Nanobody substitutions against a DUF6894 domain-containing protein

The site on this DUF6894 domain-containing protein from Hyphomicrobiales poses a problem of mixed chemistry. Aromatic and aliphatic side chains lie among aspartates, a glutamate and arginines, spread over helix, strand and loop, so a binder has to cover nonpolar surface while accommodating charges of both signs. All structures and binding effects described here come from computation rather than experiment.

Target sequence: MPRYFVDTDDGTTSVVDREGFEFADPGAARNAAIRALRDMAADSLPDGTSRTFRVAVRANARTLLYSATLIFEGHWEKGLPGAGN

Starting nanobody: QVQLVESGGSLVQPGGSLRLSCAASGRTKKLKDVGWFRQAPGKEREFVAAINLSLGAANYADSAKGRFTLSRDNTKNTVYLQMNSLKPDDTAVYYCAARTRPGTYYSESDFDYWGQGTQVTVSS

Folding the sequences together gives this model.
Amino acid sequence: MPRYFVDTDDGTTSVVDREGFEFADPGAARNAAIRALRDMAADSLPDGTSRTFRVAVRANARTLLYSATLIFEGHWEKGLPGAGN
Amino acid sequence: QVQLVESGGSLVQPGGSLRLSCAASGRTKKLKDVGWFRQAPGKEREFVAAINLSLGAANYADSAKGRFTLSRDNTKNTVYLQMNSLKPDDTAVYYCAARTRPGTYYSESDFDYWGQGTQVTVSS
């Protein structure tokens, strides 16, 4: 099976995949990366602050096949104290 | 916090097959990687295979490639190691191990939780 590299960034920690994983095709690698994106968000979002999550699927060190970004932005309404902190 | 329980270890003939299971319980939603290590008598514990639970994809030590397949069930609470074409050199206690951070290294010091082990013996 072909080997693909899935990089992740949960907004505080970036992980570059140096070993890669075998997937049947690039679509399978993309679907796995999207599942990882969802899992990162579920792990990190409870505090309500702005956060950006990223995944990337590479065929090798220099060839990007797919990327996805999930952005959360939250703010208090009506000028509550501390809402922009 | 997390308990790991291995099962499926047995005596098999060379060339045979065996399927090991690792059931995780407790706070399993934190787990990111689950893997297998093994220790033969008089040897250090060595990496066999690990699966990234979110990706559903596995990496293997050279000694396992082409013969062993690591997979997980739909709940991610059970991981399976299918071992084919077993050799006497595969005789060992097999340990399930898990960690809460994904990584690119598979040393035993990188894993946080450990099972008690299940014996696999390959002999005629």

Numbering is sequential along each chain. At the start, CDR2 supplies most of the interface, with binder N52, L55, A57 and N59 gathered around target F21 and binder S54 against the helix. Binder K32 and K76 form salt bridges with target D43 and D39, respectively.

Given S54H in CDR2, the mutant is expected to surpass the starting design in binding. Serine rests on target A36 and D39 and hydrogen-bonds to D39. The longer histidine keeps that packing, reaches target M40 and hydrogen-bonds to D43 instead, while binder L55 and T104 pick up target A36 and D17. The wider coverage plausibly accounts for the gain, and this mutant becomes the incumbent, the design on which further substitutions are made.

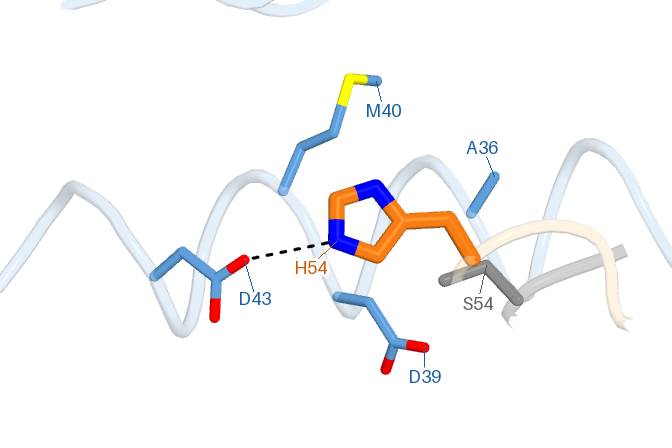
S54H beside target A36, D39, M40 and D43, with the old side chain gray, the new one orange and target residues blue. The close-ups each come from a single predicted structure, whose polar contacts are dashed; the text goes by what most predictions agree on, which may be fewer bonds.

L55Y in the binder is predicted to weaken binding greatly. Leucine occupies a nonpolar patch formed by target V6, F21, A32 and A36. The tyrosine mutant cannot be placed reliably, so crowding by the larger ring in this setting is only a guess.

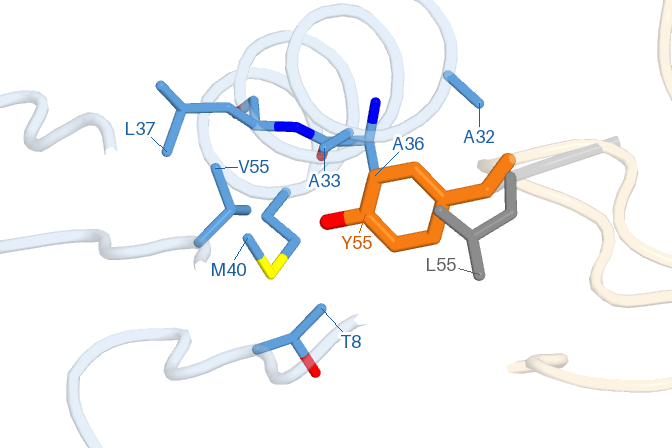
L55Y overlaid on the earlier pose, near target T8, A32, A36 and M40.

The modeled complex suggests that H54S/G56E/Y105D tightens binding relative to the incumbent. The restored serine trades target M40 and D43 for hydrogen bonds with D39 and, through the backbone, R35. Where glycine made no lasting contact, E56 lies along target R35 and forms a salt bridge. In CDR3, D105 gives up a faint contact with target R18. The new charge pair is an attractive explanation, though this mutant alone cannot apportion credit. All three substitutions carry forward.

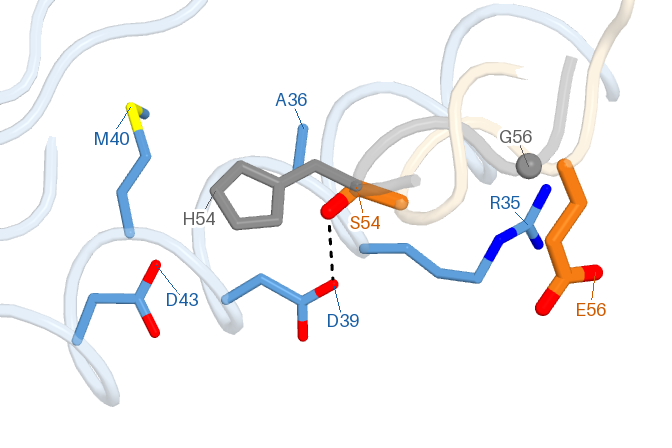
H54S and G56E with target R35, A36, D39, M40 and D43.

With K30R in CDR1, the mutant is expected to bind about as well as the incumbent. Lysine has no stable partner and arginine only grazes target D43, apparently too little to matter. K30 stays.

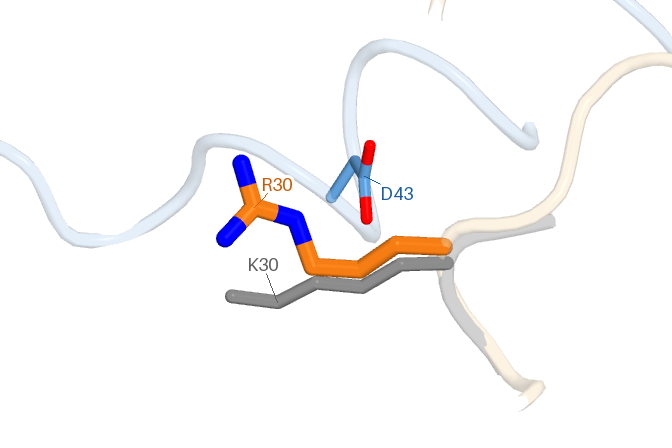
K30R near target D43.

E56D/N59A/G103E weakens predicted binding. The shorter D56 loses the salt bridge to target R35. A59 still touches target F21 but cannot make asparagine's hydrogen bonds to target R3 and the G20 backbone, and E103, like glycine, only skims target V15. New contacts with target E22 evidently do not compensate, and the loss cannot be assigned to one substitution.

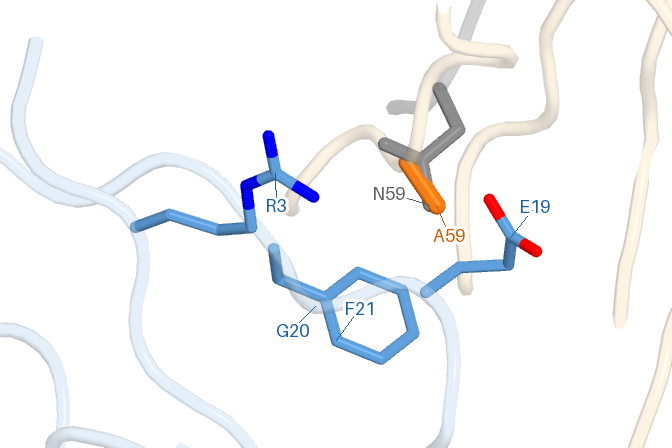
N59A with target R3, E19, G20 and F21.

Modeling suggests that A57W loosens binding severely. Alanine's methyl group sits against target F21 and F23, whereas the tryptophan mutant has no dependable placement. There is probably too little room for an indole.

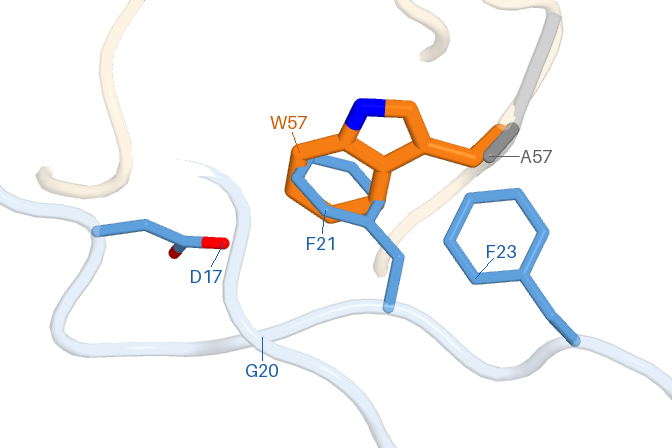
A57W overlaid on the earlier pose, near target D17, G20, F21 and F23.

Given A57M, the mutant is expected to fall far short of the incumbent. Methionine touches the same phenylalanines, and binder D105 gains a salt bridge to target R18, but binder S54 loses its backbone hydrogen bond with target R35. The contacts hardly explain so large a drop, although both results at position 57 point to a size limit.

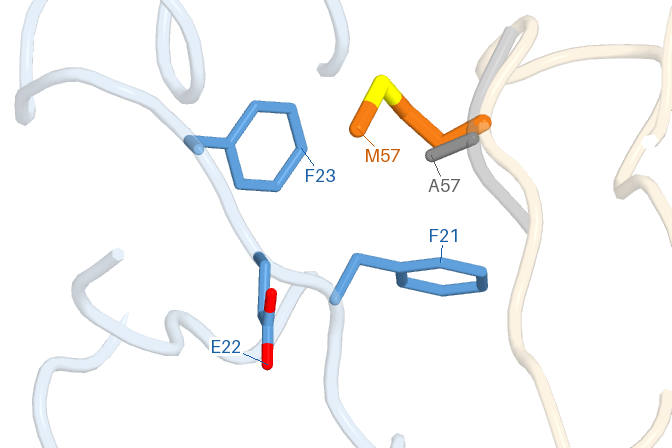
A57M with target F21, E22 and F23.

S54T is computed to weaken binding sharply. Threonine still lies against target A36 and D39 but lacks serine's hydrogen bonds with D39 and R35, and binder E56 no longer packs along that arginine. The added methyl branch may prevent the loop from keeping its hydrogen-bonding geometry.

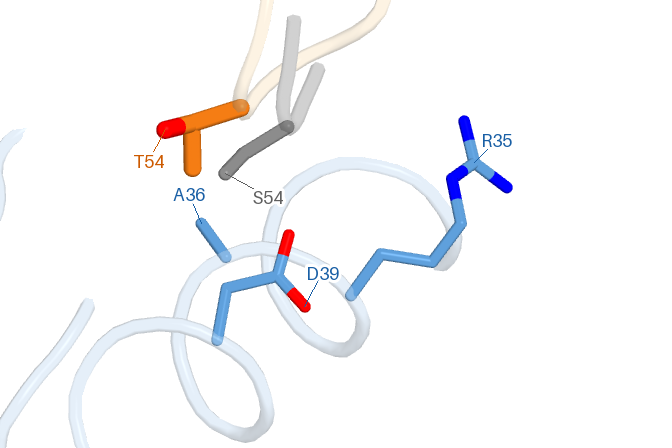
S54T with target R35, A36 and D39.

The modeled complex suggests that S54L loosens binding. Leucine reaches target T8, A36 and M40 but forfeits serine's hydrogen bonds. Binder K32 also loses its salt bridge to target D43, and binder L55 and E56 each lose part of their hold on target R35. Since histidine was accommodated earlier, lost polar bonding seems a likelier cause than size alone.

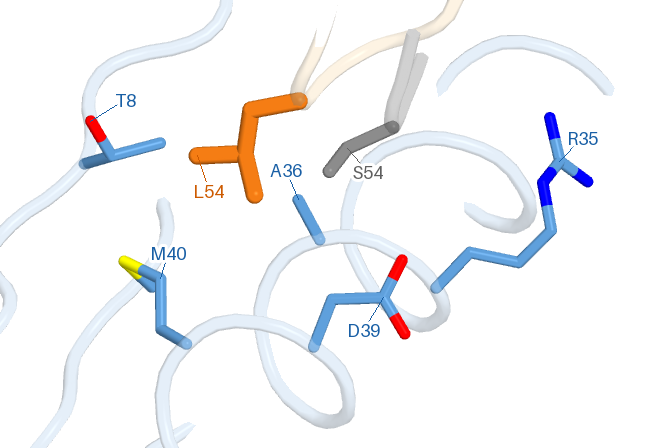
S54L with target T8, R35, A36, D39 and M40.

With E56G, predicted binding falls far below the incumbent's. Glycine removes both the packing and the salt bridge at target R35, and binder S54 loses its backbone bond there too. A regained salt bridge from binder K76 to target D39 does not make up the difference. This reversion isolates E56 as an important contributor, perhaps because it also steadies the neighboring loop.

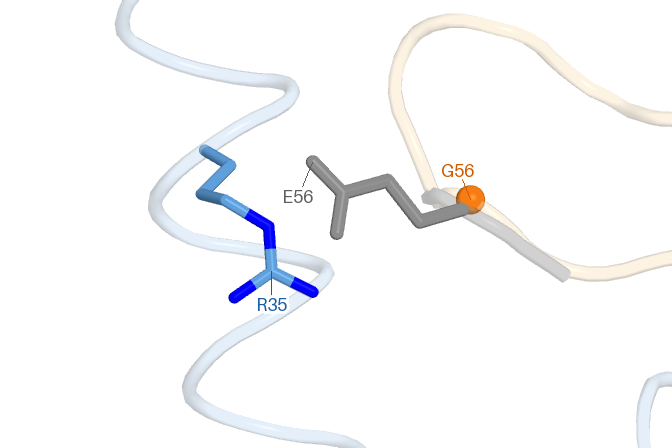
E56G beside target R35.

K29S/N52T/E56D is predicted to weaken binding greatly. In the incumbent, K29 brushes target D43, N52 rests on target F21 and E56 pairs with target R35. The mutant yields no trustworthy complex, so the cause remains unresolved.

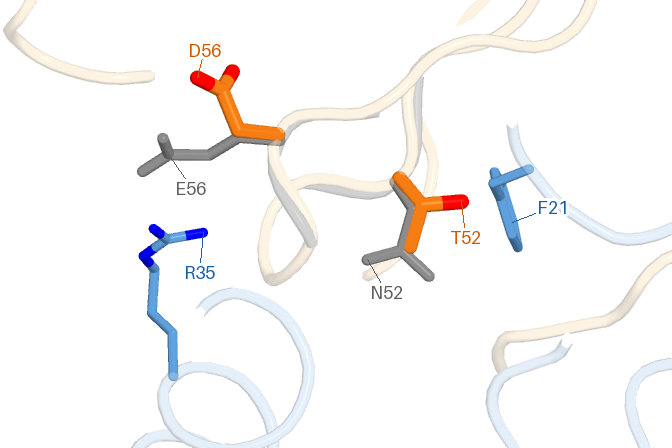
N52T and E56D with target F21 and R35.

Modeling indicates that S54D/L55M/P102S makes binding much looser. It replaces the serine bonded to target D39, the leucine on the nonpolar patch and a proline that skims target V15. Repulsion between binder D54 and target D39 is conceivable, but the placement is too uncertain to support any single explanation.

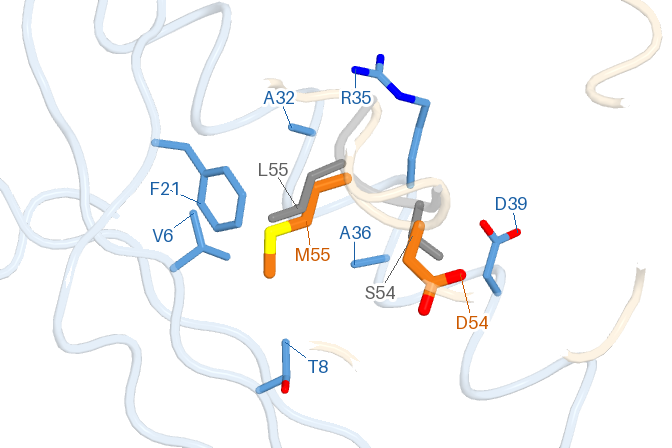
S54D and L55M with target V6, F21, A32, R35 and D39.

Given P102F in CDR3, the mutant is expected to outperform the incumbent in binding. Where proline scarcely reached target V15, phenylalanine spreads across T8, V15, A36 and M40. Binder K30 also meets target D43, and binder T104 gains a backbone-to-backbone hydrogen bond with target R18. Burial of this largely nonpolar surface probably drives the gain, and F102 is kept.

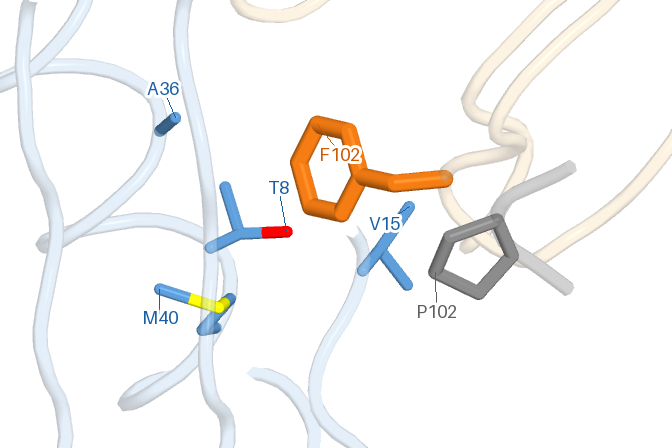
P102F with target T8, V15, A36 and M40.

Y106K, also in CDR3, weakens computed binding. Tyrosine lies against target E19, and lysine keeps that contact while adding a salt bridge. However, binder F102 loses target T8 and V15, and binder K30 leaves target D43. The charge pair appears to be worth less than the packing it disturbs.

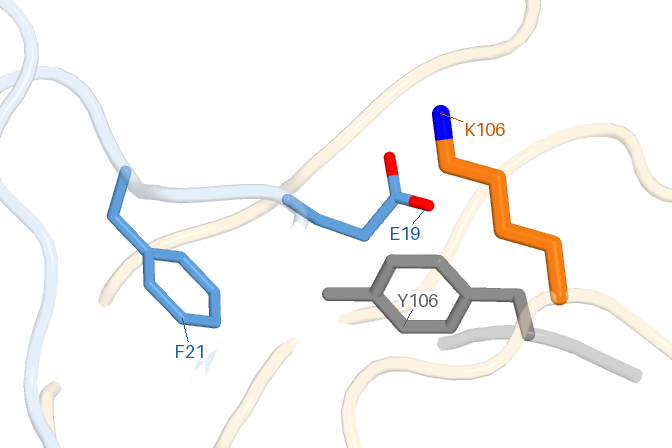
Y106K with target E19 and F21.

The modeled complex suggests that L55Y, made on the present incumbent, tightens binding. Tyrosine retains leucine's contacts with target V6, F21 and A32 and the backbone hydrogen bond with R35, and adds A36. The same substitution fared very poorly before H54S/G56E/Y105D and P102F were in place. Those changes may seat the loops so that the ring fits, though which of them matters is unknown. Y55 joins the incumbent.

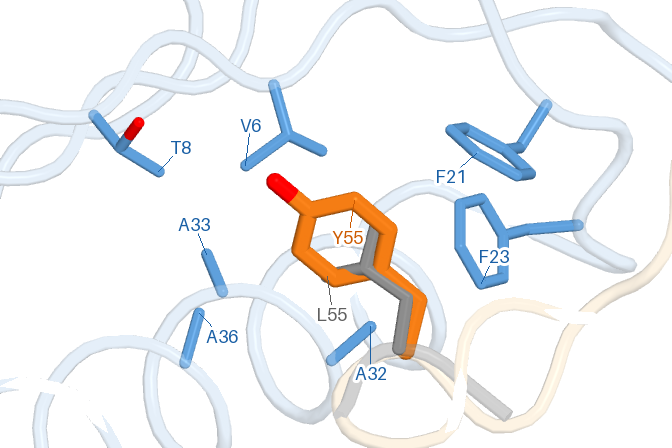
L55Y with target V6, F21, F23, A32 and A36.

Given F102W/D105S/Y106D, the mutant is expected to bind far more weakly than the incumbent. Tryptophan keeps target A36 and M40 but exchanges T8 for D39, S105 finds no steady partner, and D106 puts a negative charge beside target E19. Binder S54 loses target A36, and binder T104 loses its backbone bond with target R18. Both repulsion and shifted packing could contribute.

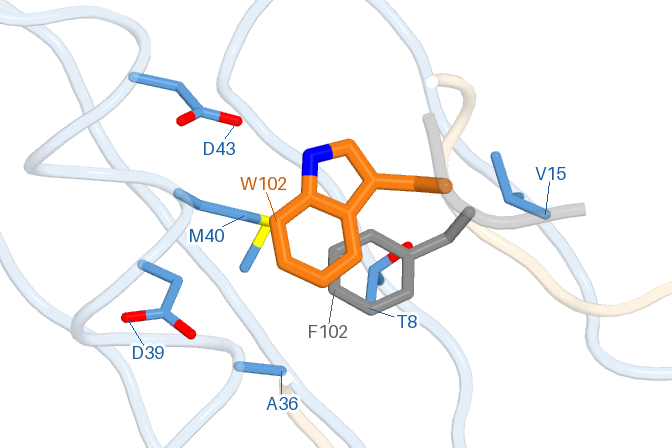
F102W with target T8, V15, A36, D39 and M40.

F102M is predicted to weaken binding. Methionine touches target T8 and V15 but not A36 and M40, which suggests that the phenyl ring's reach to the helix is valuable.

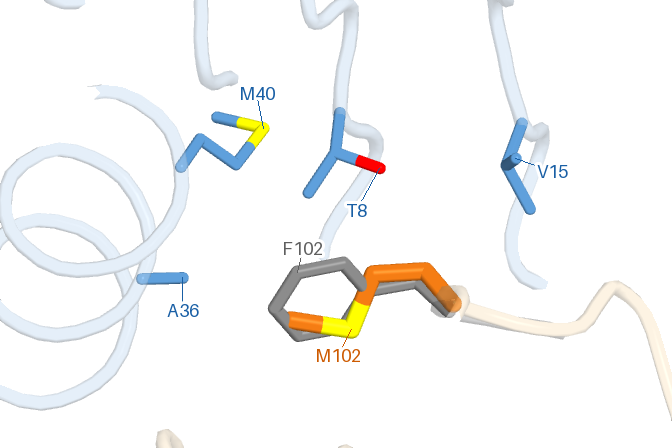
F102M with target T8, V15, A36 and M40.

In the model, F102L loosens binding greatly. Leucine contacts only target V15, giving up T8, A36 and M40. Hydrophobicity alone seems insufficient without the length and shape to span this patch.

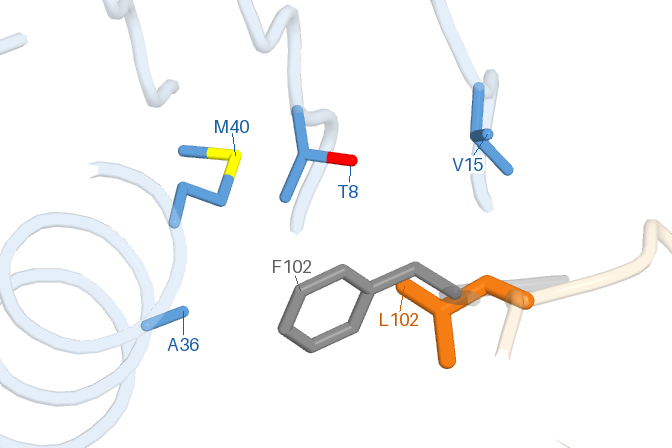
F102L with target T8, V15, A36 and M40.

Given N59D in CDR2, the mutant is expected to fall far short of the incumbent in binding. Aspartate stays on target F21 and turns the hydrogen bond with target R3 into a salt bridge. It also loses the bond to the target's G20 backbone and sits close to the like charge of E19. The neutral amide, which can both donate and accept hydrogen bonds, appears better suited to these mixed surroundings.

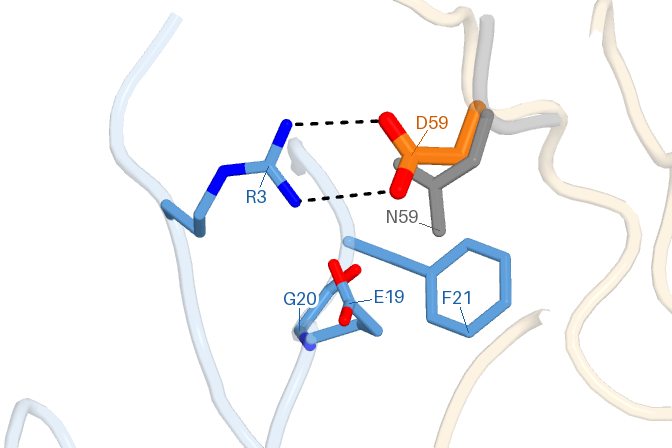
N59D with target R3, E19, G20 and F21.

The best design overall carries L55Y/G56E/P102F/Y105D. It is predicted to bind far better than the starting nanobody, and its interface is modeled with confidence.

Final sequence: QVQLVESGGSLVQPGGSLRLSCAASGRTKKLKDVGWFRQAPGKEREFVAAINLSYEAANYADSAKGRFTLSRDNTKNTVYLQMNSLKPDDTAVYYCAARTRFGTDYSESDFDYWGQGTQVTVSS

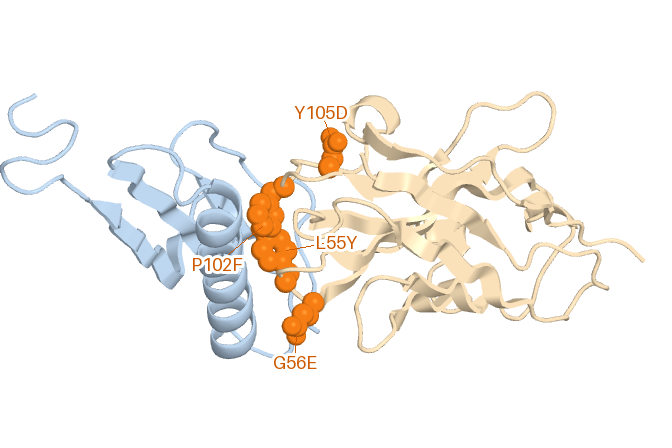
The final complex, with the target pale blue, the binder pale orange and side chains that differ from the start as orange spheres.

The predictions favor a binder that covers the target's nonpolar surface with two aromatic rings: F102 across target T8, A36 and M40, and Y55 on target V6, F21, A32 and A36. The tyrosine is favored only with the other retained substitutions present. Around these rings, the models prefer glutamate at 56 to pair with target R35, a small alanine at 57 against target F21 and F23, and neutral asparagine at 59 between target R3 and G20. Position 54 does best with a side chain that hydrogen-bonds to a helix aspartate, as serine does in the final design. Binder T104 and Y106 hold the target loop around R18 and E19, while D105 has no separately demonstrated benefit.

The predictions argue against bulk at 57, threonine or leucine at 54, glycine at 56, and aliphatic replacements at 102. They also discourage aspartate at 59 and lysine at 106, where a new salt bridge comes at the expense of existing hydrogen bonding or packing.